Designing a Nanobody for a Bacterial Rhodanese Domain

A surface built from helices and loops poses a mixed chemical problem. Its nonpolar side chains need to be covered, while its exposed backbone groups need hydrogen-bond partners to replace the water that a binder displaces. The target here is such a surface on a rhodanese domain-containing protein from Pseudomonadota, and the binder is a nanobody. Nothing has been measured, and all structures and outcomes are computed predictions.

The target sequence is: MRKTLLVLLILSFVIVNTSRADDLAPESVKGARTISTETAKLFFNKGYLFIDVRGLEDYSVGHIPGAYHLSVRCDFDEQKLSAILNKAQPAVIYCNGSSCLGSSIAIKKAIEWGWTNIFYYREGITDWKQKSYPVFALEP

The starting nanobody sequence is: QVQLVESGGALVQPGGSLRLSCAASGFTSDGYFLRWYRQAPGKEREWVAGMYSDSSSKSYEDSVKGRFTISRDDARNTVYLQMNSLKPEDTAVYYCNVYTPNNYWGQGTQVTVSS

In silico complex, binder last:
Amino acid sequence: MRKTLLVLLILSFVIVNTSRADDLAPESVKGARTISTETAKLFFNKGYLFIDVRGLEDYSVGHIPGAYHLSVRCDFDEQKLSAILNKAQPAVIYCNGSSCLGSSIAIKKAIEWGWTNIFYYREGITDWKQKSYPVFALEP
Amino acid sequence: QVQLVESGGALVQPGGSLRLSCAASGFTSDGYFLRWYRQAPGKEREWVAGMYSDSSSKSYEDSVKGRFTISRDDARNTVYLQMNSLKPEDTAVYYCNVYTPNNYWGQGTQVTVSS
Repeated sequence: MRKTLLVLLILSFVIVNTSRADDLAPESVKGARTISTETAKLFFNKGYLFIDVRGLEDYSVGHIPGAYHLSVRCDFDEQKLSAILNKAQPAVIYCNGSSCLGSSIAIKKAIEWGWTNIFYYREGITDWKQKSYPVFALEP
Repeated sequence: QVQLVESGGALVQPGGSLRLSCAASGFTSDGYFLRWYRQAPGKEREWVAGMYSDSSSKSYEDSVKGRFTISRDDARNTVYLQMNSLKPEDTAVYYCNVYTPNNYWGQGTQVTVSS
């Protein structure tokens, strides 16, 4: 009885270590709707606000046209989000793609603050570019 | 308070040119995104071209790239869409749009490309 409990604890520790090597962005965020690139393009054509949560350098080199820049690390707070988006107004939040945690982190914050109509564009600008959809770059 | 009025829509023959204008009034902030959209009969509205109000950088939907040019005249608060080499598939109602952070839309101007 006691010796079998120690073996289970050792196996549990090994399993935890191997899981950390393969993490990707979550498939969903509670309180937000995950959307495909095709749906993101449809929402882009409807004029929905896009929010780019990447660093300024990535945004400057190429972003979805009209996307508002709010870096998740530096700029994404409730006051700045309130200045550009009412709580029920639809918005698409994105970063680079399925290997980028920035958009899910930003969305969790927005949902916690009371935003109710947030779309999680998990595939991000990498897949947007792969589909040859429009990209805007700030001039140097 | 922002008001957008499009003009310049007309009937033109294939291969022709047209310049659309969007007169804007009631601007209250910097950094807004200027956009042209279009909606053809029986189709979803689609984005055509865009530029930031404080930048010379421009972007276009692939089907119009090289044929259409978005521009602005800050002194007149007017956005333009120069359309060259027009094709029947360019037939649509064209809309001007400004985001600040409210979305403002014009009422549209009809462009018809037909013999």

Residues are numbered sequentially along each chain, without an antibody numbering scheme. In the starting model, binder framework residues Y37 and W47 meet the target helix around F44 and N45. Among the binder's variable loops, CDR1 places F33 against target P65 and G66, CDR2 brings Y52, S57 and S59 to target F136, and CDR3 sets Y99, P101 and N103 along target G47, L49 and I84. Each design is made from, and compared with, the best design so far.

Swapping Y to L at position 52 is predicted to leave the nanobody a far weaker binder. The tyrosine hydrogen-bonds to target Y59, H63 and the backbone of A67, and rests against G66 and F136. Leucine is shorter and its side chain cannot form hydrogen bonds, which may explain why no reliable bound arrangement emerges. The starting design is kept.

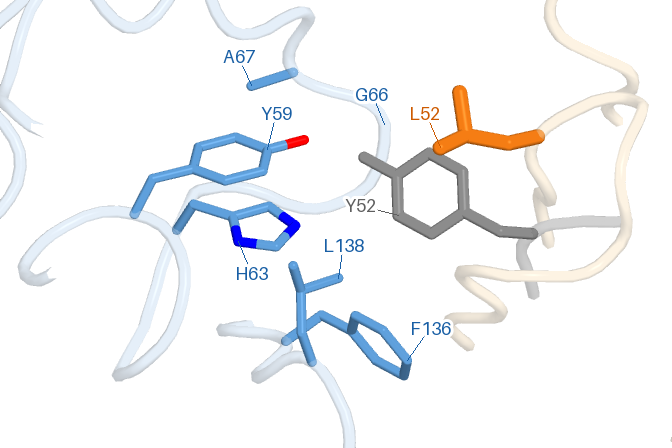
Y to L at position 52 near target Y59, H63 and F136, with the old side chain gray, the new one orange and target residues blue. Here and below, any dashes link polar atoms that lie close in one sampled model; the description keeps to bonds found in a majority of the models.

For P to L at position 101, the predicted effect on binding is favorable. Proline touches target I84, whereas leucine reaches both I84 and L85, and neighboring binder N102 gains a hydrogen bond to target Q89. A longer nonpolar side chain plausibly covers this hydrophobic stretch more fully, and removing the proline ring may also let the loop adjust. This becomes the best design so far.

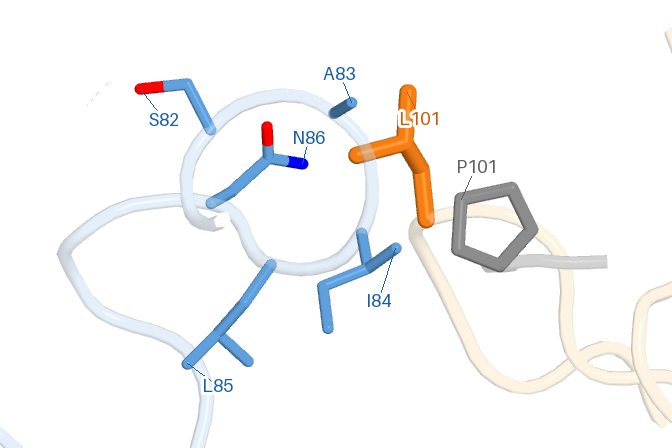
P to L at position 101 beside target I84, L85 and N86.

With Y to L at position 52, now alongside L101, predicted binding deteriorates sharply. In this background the tyrosine also hydrogen-bonds to the backbone of target G66. The leucine variant cannot be placed on the target with confidence, so the gain in CDR3 apparently does not offset the loss in CDR2.

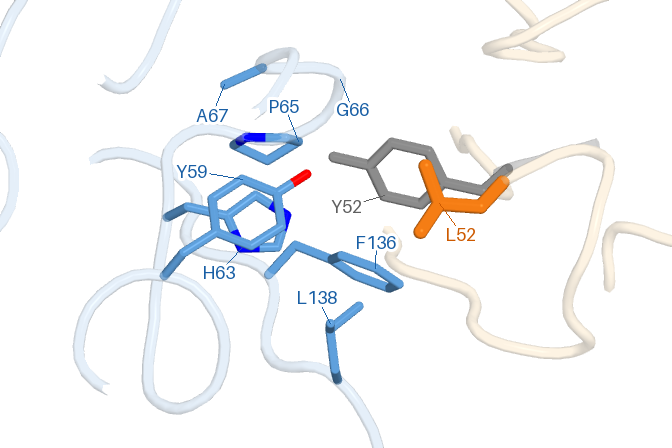
Y to L at position 52 among target Y59, H63, G66, A67 and F136.

Replacing Y with S at position 99 and L with A at position 101 gives a much weaker binder in the model. Binder Y99 lies against target L49 and hydrogen-bonds to the backbone of I84, but serine makes no lasting contact. Alanine still touches I84 and forms a backbone hydrogen bond to target N86, yet loses L85, and the bond from binder N102 to target Q89 disappears. The smaller side chains probably leave the patch underfilled, although their separate shares of the loss are unknown.

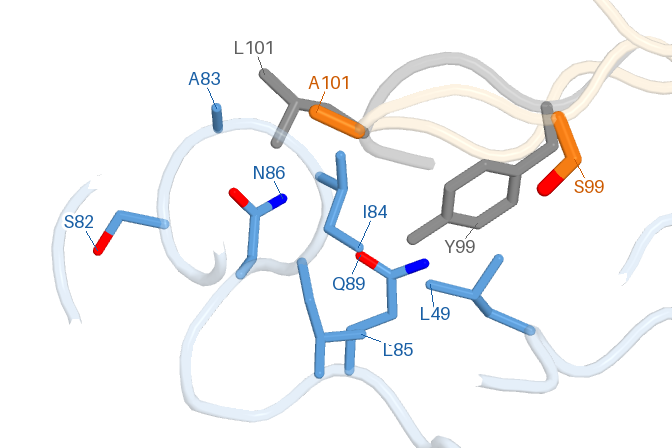
Y to S at position 99 and L to A at position 101 near target L49, I84, L85 and Q89.

For Y to P at position 52, the computed verdict is strongly unfavorable, and no dependable complex is found. Proline offers neither the aromatic ring that meets target G66 and F136 nor the hydroxyl that can reach Y59 and H63. It may also distort the backbone of CDR2.

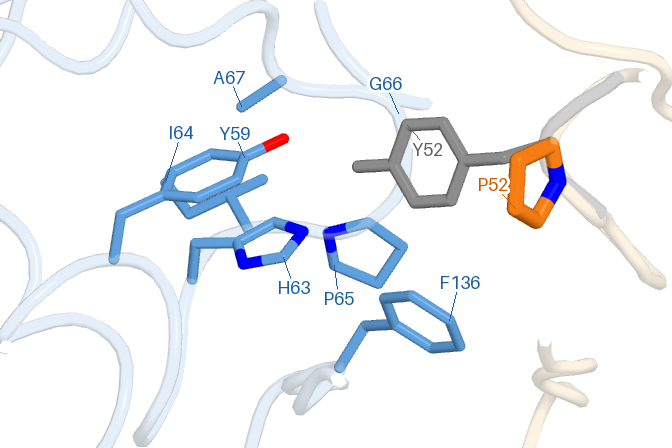
Y to P at position 52 near target Y59, H63, G66 and F136.

With Y to F at position 52, predicted binding falls steeply, and the placement of the binder is uncertain. Phenylalanine retains the ring and lacks only the hydroxyl. The comparison suggests that, in this background, the hydrogen bonds around target Y59 and H63 supply something that aromatic contact with F136 cannot provide alone.

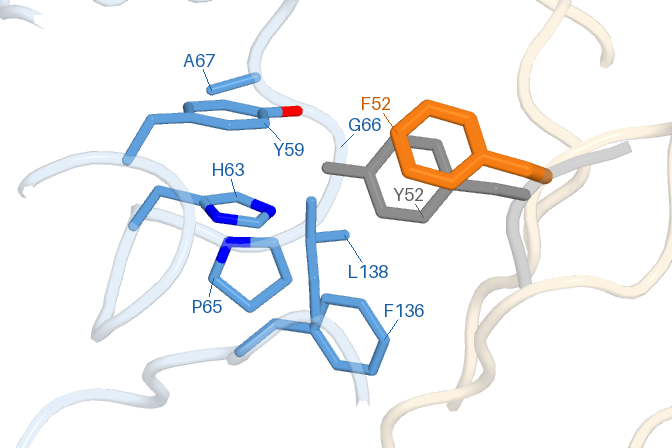
Y to F at position 52 near target Y59, H63, A67 and F136.

Swapping D to S at position 54 and N to E at position 102 is expected to make the nanobody a stronger binder. Position 54, in CDR2, has no stable target contact with either residue. At position 102, glutamate stays against target Q89 but loses the hydrogen bond that asparagine makes. These contacts do not explain the gain, and neither replacement can be credited alone. Both join L101 in the best design so far.

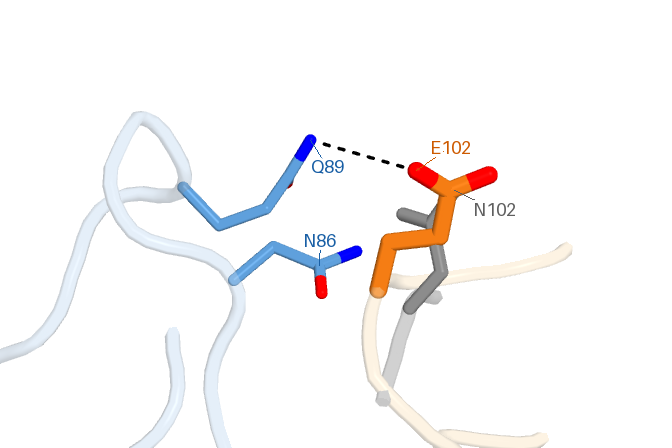
N to E at position 102 beside target N86 and Q89.

For T to D at position 28 together with Y to L at position 52, the binding prediction is strongly unfavorable. Position 28, in CDR1, makes no consistent target contact before or after. Leucine holds none of the tyrosine's contacts with target Y59, H63, G66, A67 or F136, making position 52 the likelier source of the loss.

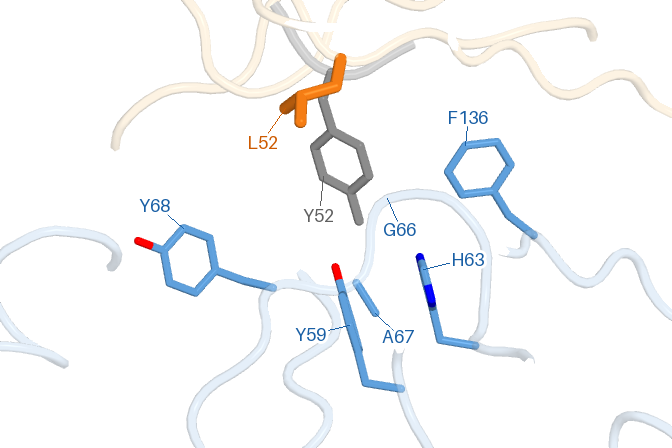
Y to L at position 52 near target Y59, H63, Y68 and F136.

With T to D at position 28 alone, predicted binding stays about the same. Neither side chain engages the target, so the added negative charge has no evident partner to attract or repel. This supports attributing the preceding loss to leucine. The aspartate is not carried forward.

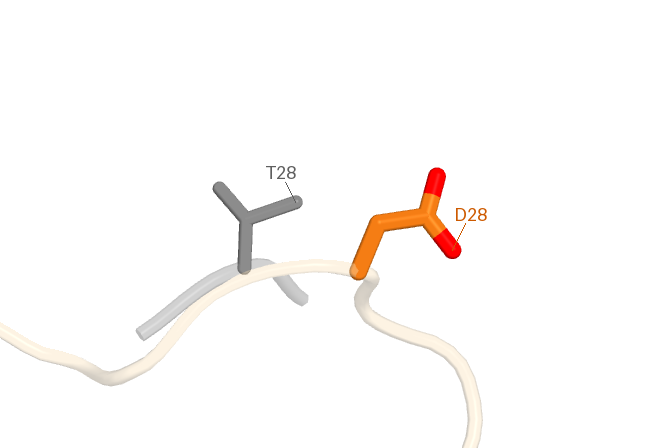
T to D at position 28, with no target residue close enough to be drawn.

Replacing N with A at position 103 leaves a weaker binder in the model. The asparagine sits against target G47 and hydrogen-bonds to its backbone, while alanine has no persistent contact. Glycine leaves its backbone accessible, and a polar amide seems better suited to it than a short methyl group. N103 is retained.

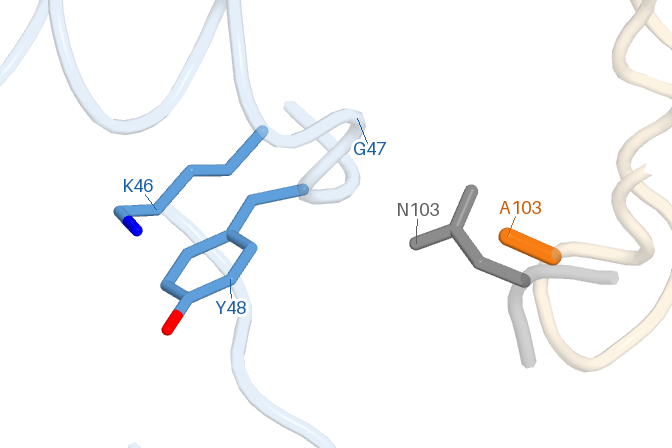
N to A at position 103 near target K46, G47 and Y48.

For S to F at position 29 together with Y to L at position 52, the predicted effect on binding is roughly neutral. Position 29, in CDR1, has no regular target contact with either residue, and leucine keeps only the contact with target F136. Elsewhere, binder Y37 gains contact with target G47, binder E44 forms a salt bridge with target K46, and binder S57 hydrogen-bonds to the backbone of target A137. These additions may compensate for the missing tyrosine, although the contacts do not reveal how F29 would bring them about. Neither replacement is kept.

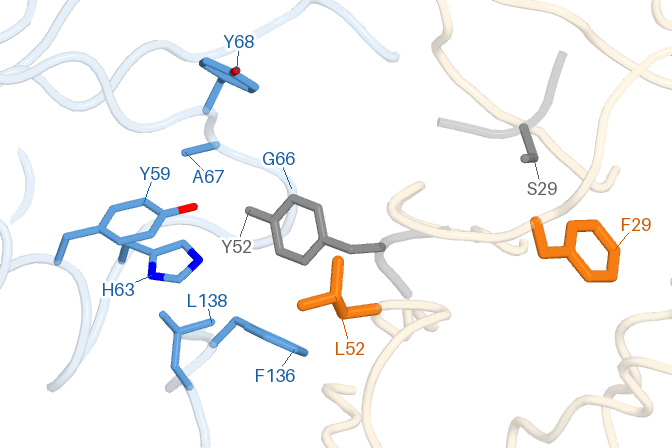
S to F at position 29 and Y to L at position 52, with target Y59, H63 and F136 among the residues drawn.

With T to D at position 28 and S to F at position 29, modelled binding is essentially unchanged. Neither position holds on to the target before or after. Binder E61 gains a salt bridge with target K41, while binder Y52 loses its close fit against target G66, and these shifts may offset each other. The best design so far stands.

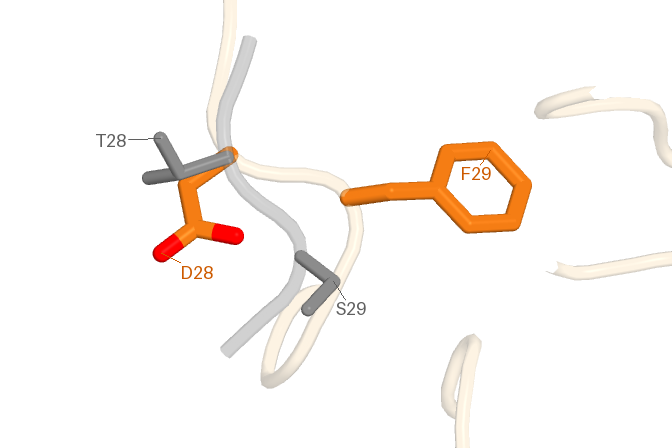
T to D at position 28 and S to F at position 29, with the old binder laid onto the new pose and no target residue close enough to be drawn.

Swapping S to F at position 29 and N to A at position 103 is predicted to weaken the binder. Position 29 again stays clear of the target, and alanine only grazes target G47, without the asparagine's hydrogen bond. Binder S59 gains a hydrogen bond to the backbone of target V135, but binder Y99 loses its own to I84. The result resembles that of A103 alone, suggesting that F29 is no general remedy for lost contacts.

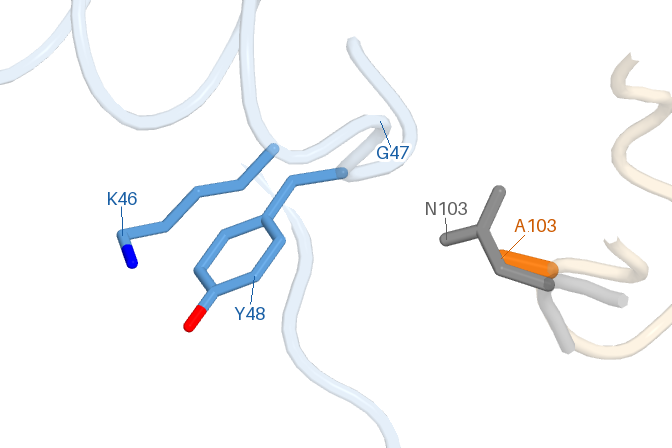
N to A at position 103 beside target K46, G47 and Y48.

For G to R at position 31 together with Y to L at position 52, the computed verdict is very unfavorable. The CDR1 glycine has no sustained target contact, while the tyrosine bonds to target Y59, H63 and A67. The variant has no trustworthy bound arrangement, so the role of arginine cannot be read, and losing tyrosine could account for the result by itself.

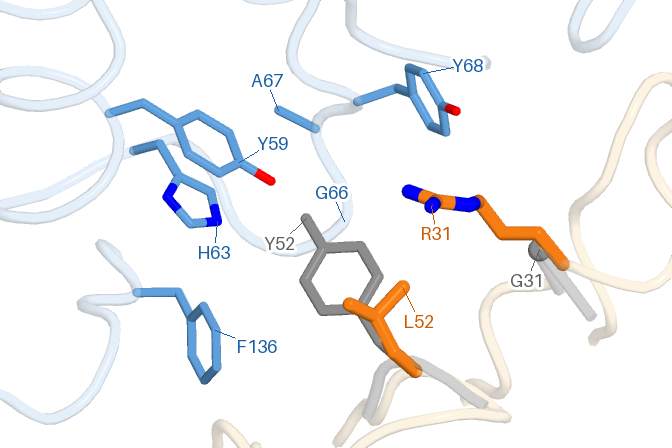
G to R at position 31 and Y to L at position 52, laid onto the earlier design's pose near target Y59, H63 and F136.

With Y to L at position 52 and S to V at position 59, predicted binding deteriorates greatly. Both original residues touch target F136. Valine might suit that ring, but it cannot restore the tyrosine's hydrogen bonds, and the modelled complex is too uncertain to show its own effect. Both replacements are discarded.

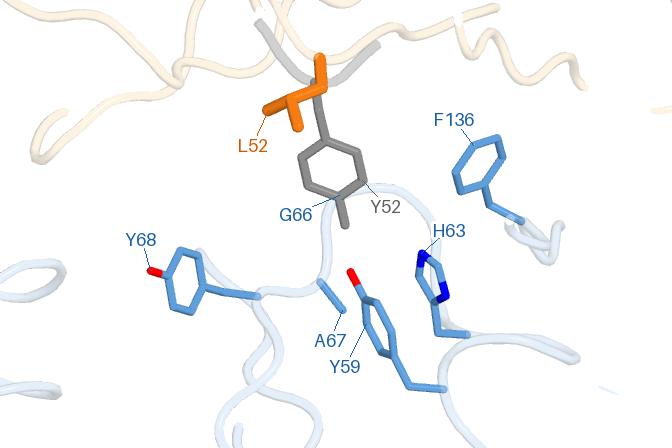
Y to L at position 52 near target Y59, H63, G66 and F136.

The best design overall carries P to L at position 101, D to S at position 54 and N to E at position 102. It is predicted to bind far better than the starting nanobody, with a confidently modelled interface.

Its sequence is: QVQLVESGGALVQPGGSLRLSCAASGFTSDGYFLRWYRQAPGKEREWVAGMYSSSSSKSYEDSVKGRFTISRDDARNTVYLQMNSLKPEDTAVYYCNVYTLENYWGQGTQVTVSS

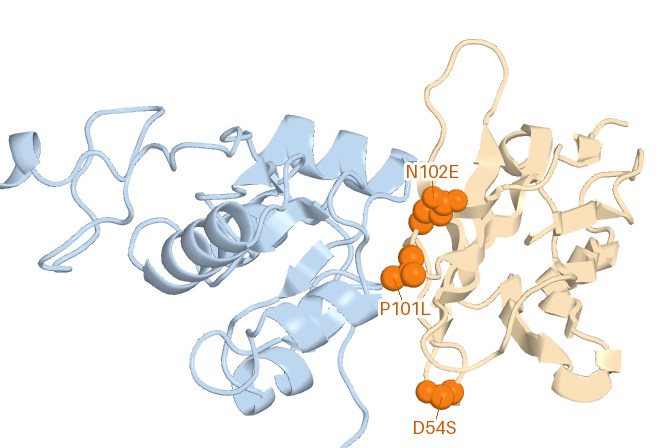
The whole final complex, with the target pale blue, the binder pale orange and the side chains that differ from the start shown as orange spheres.

The predictions favor a binder that combines nonpolar coverage with well-placed hydrogen bonds. At position 52 they favor tyrosine, which reaches target Y59, H63 and the A67 backbone while lying against G66 and F136. In CDR3 they favor leucine at 101 over target I84 and L85, and asparagine at 103 for the backbone of target G47. Binder Y99 also spans target L49 and the I84 backbone, and S54 and E102 are supported only as a pair. Binder F33, R35, Y37 and W47 complete the modelled interface around target F44, N45, G47, P65 and G66, but their alternatives are untested.

The predictions discourage shrinking positions 99 and 101 together, putting alanine at 103, or giving up tyrosine at 52, whose loss is tolerated only in the design that pairs L52 with F29. The replacements tried at positions 28 and 29 make no direct contact and bring no predicted gain over the best design.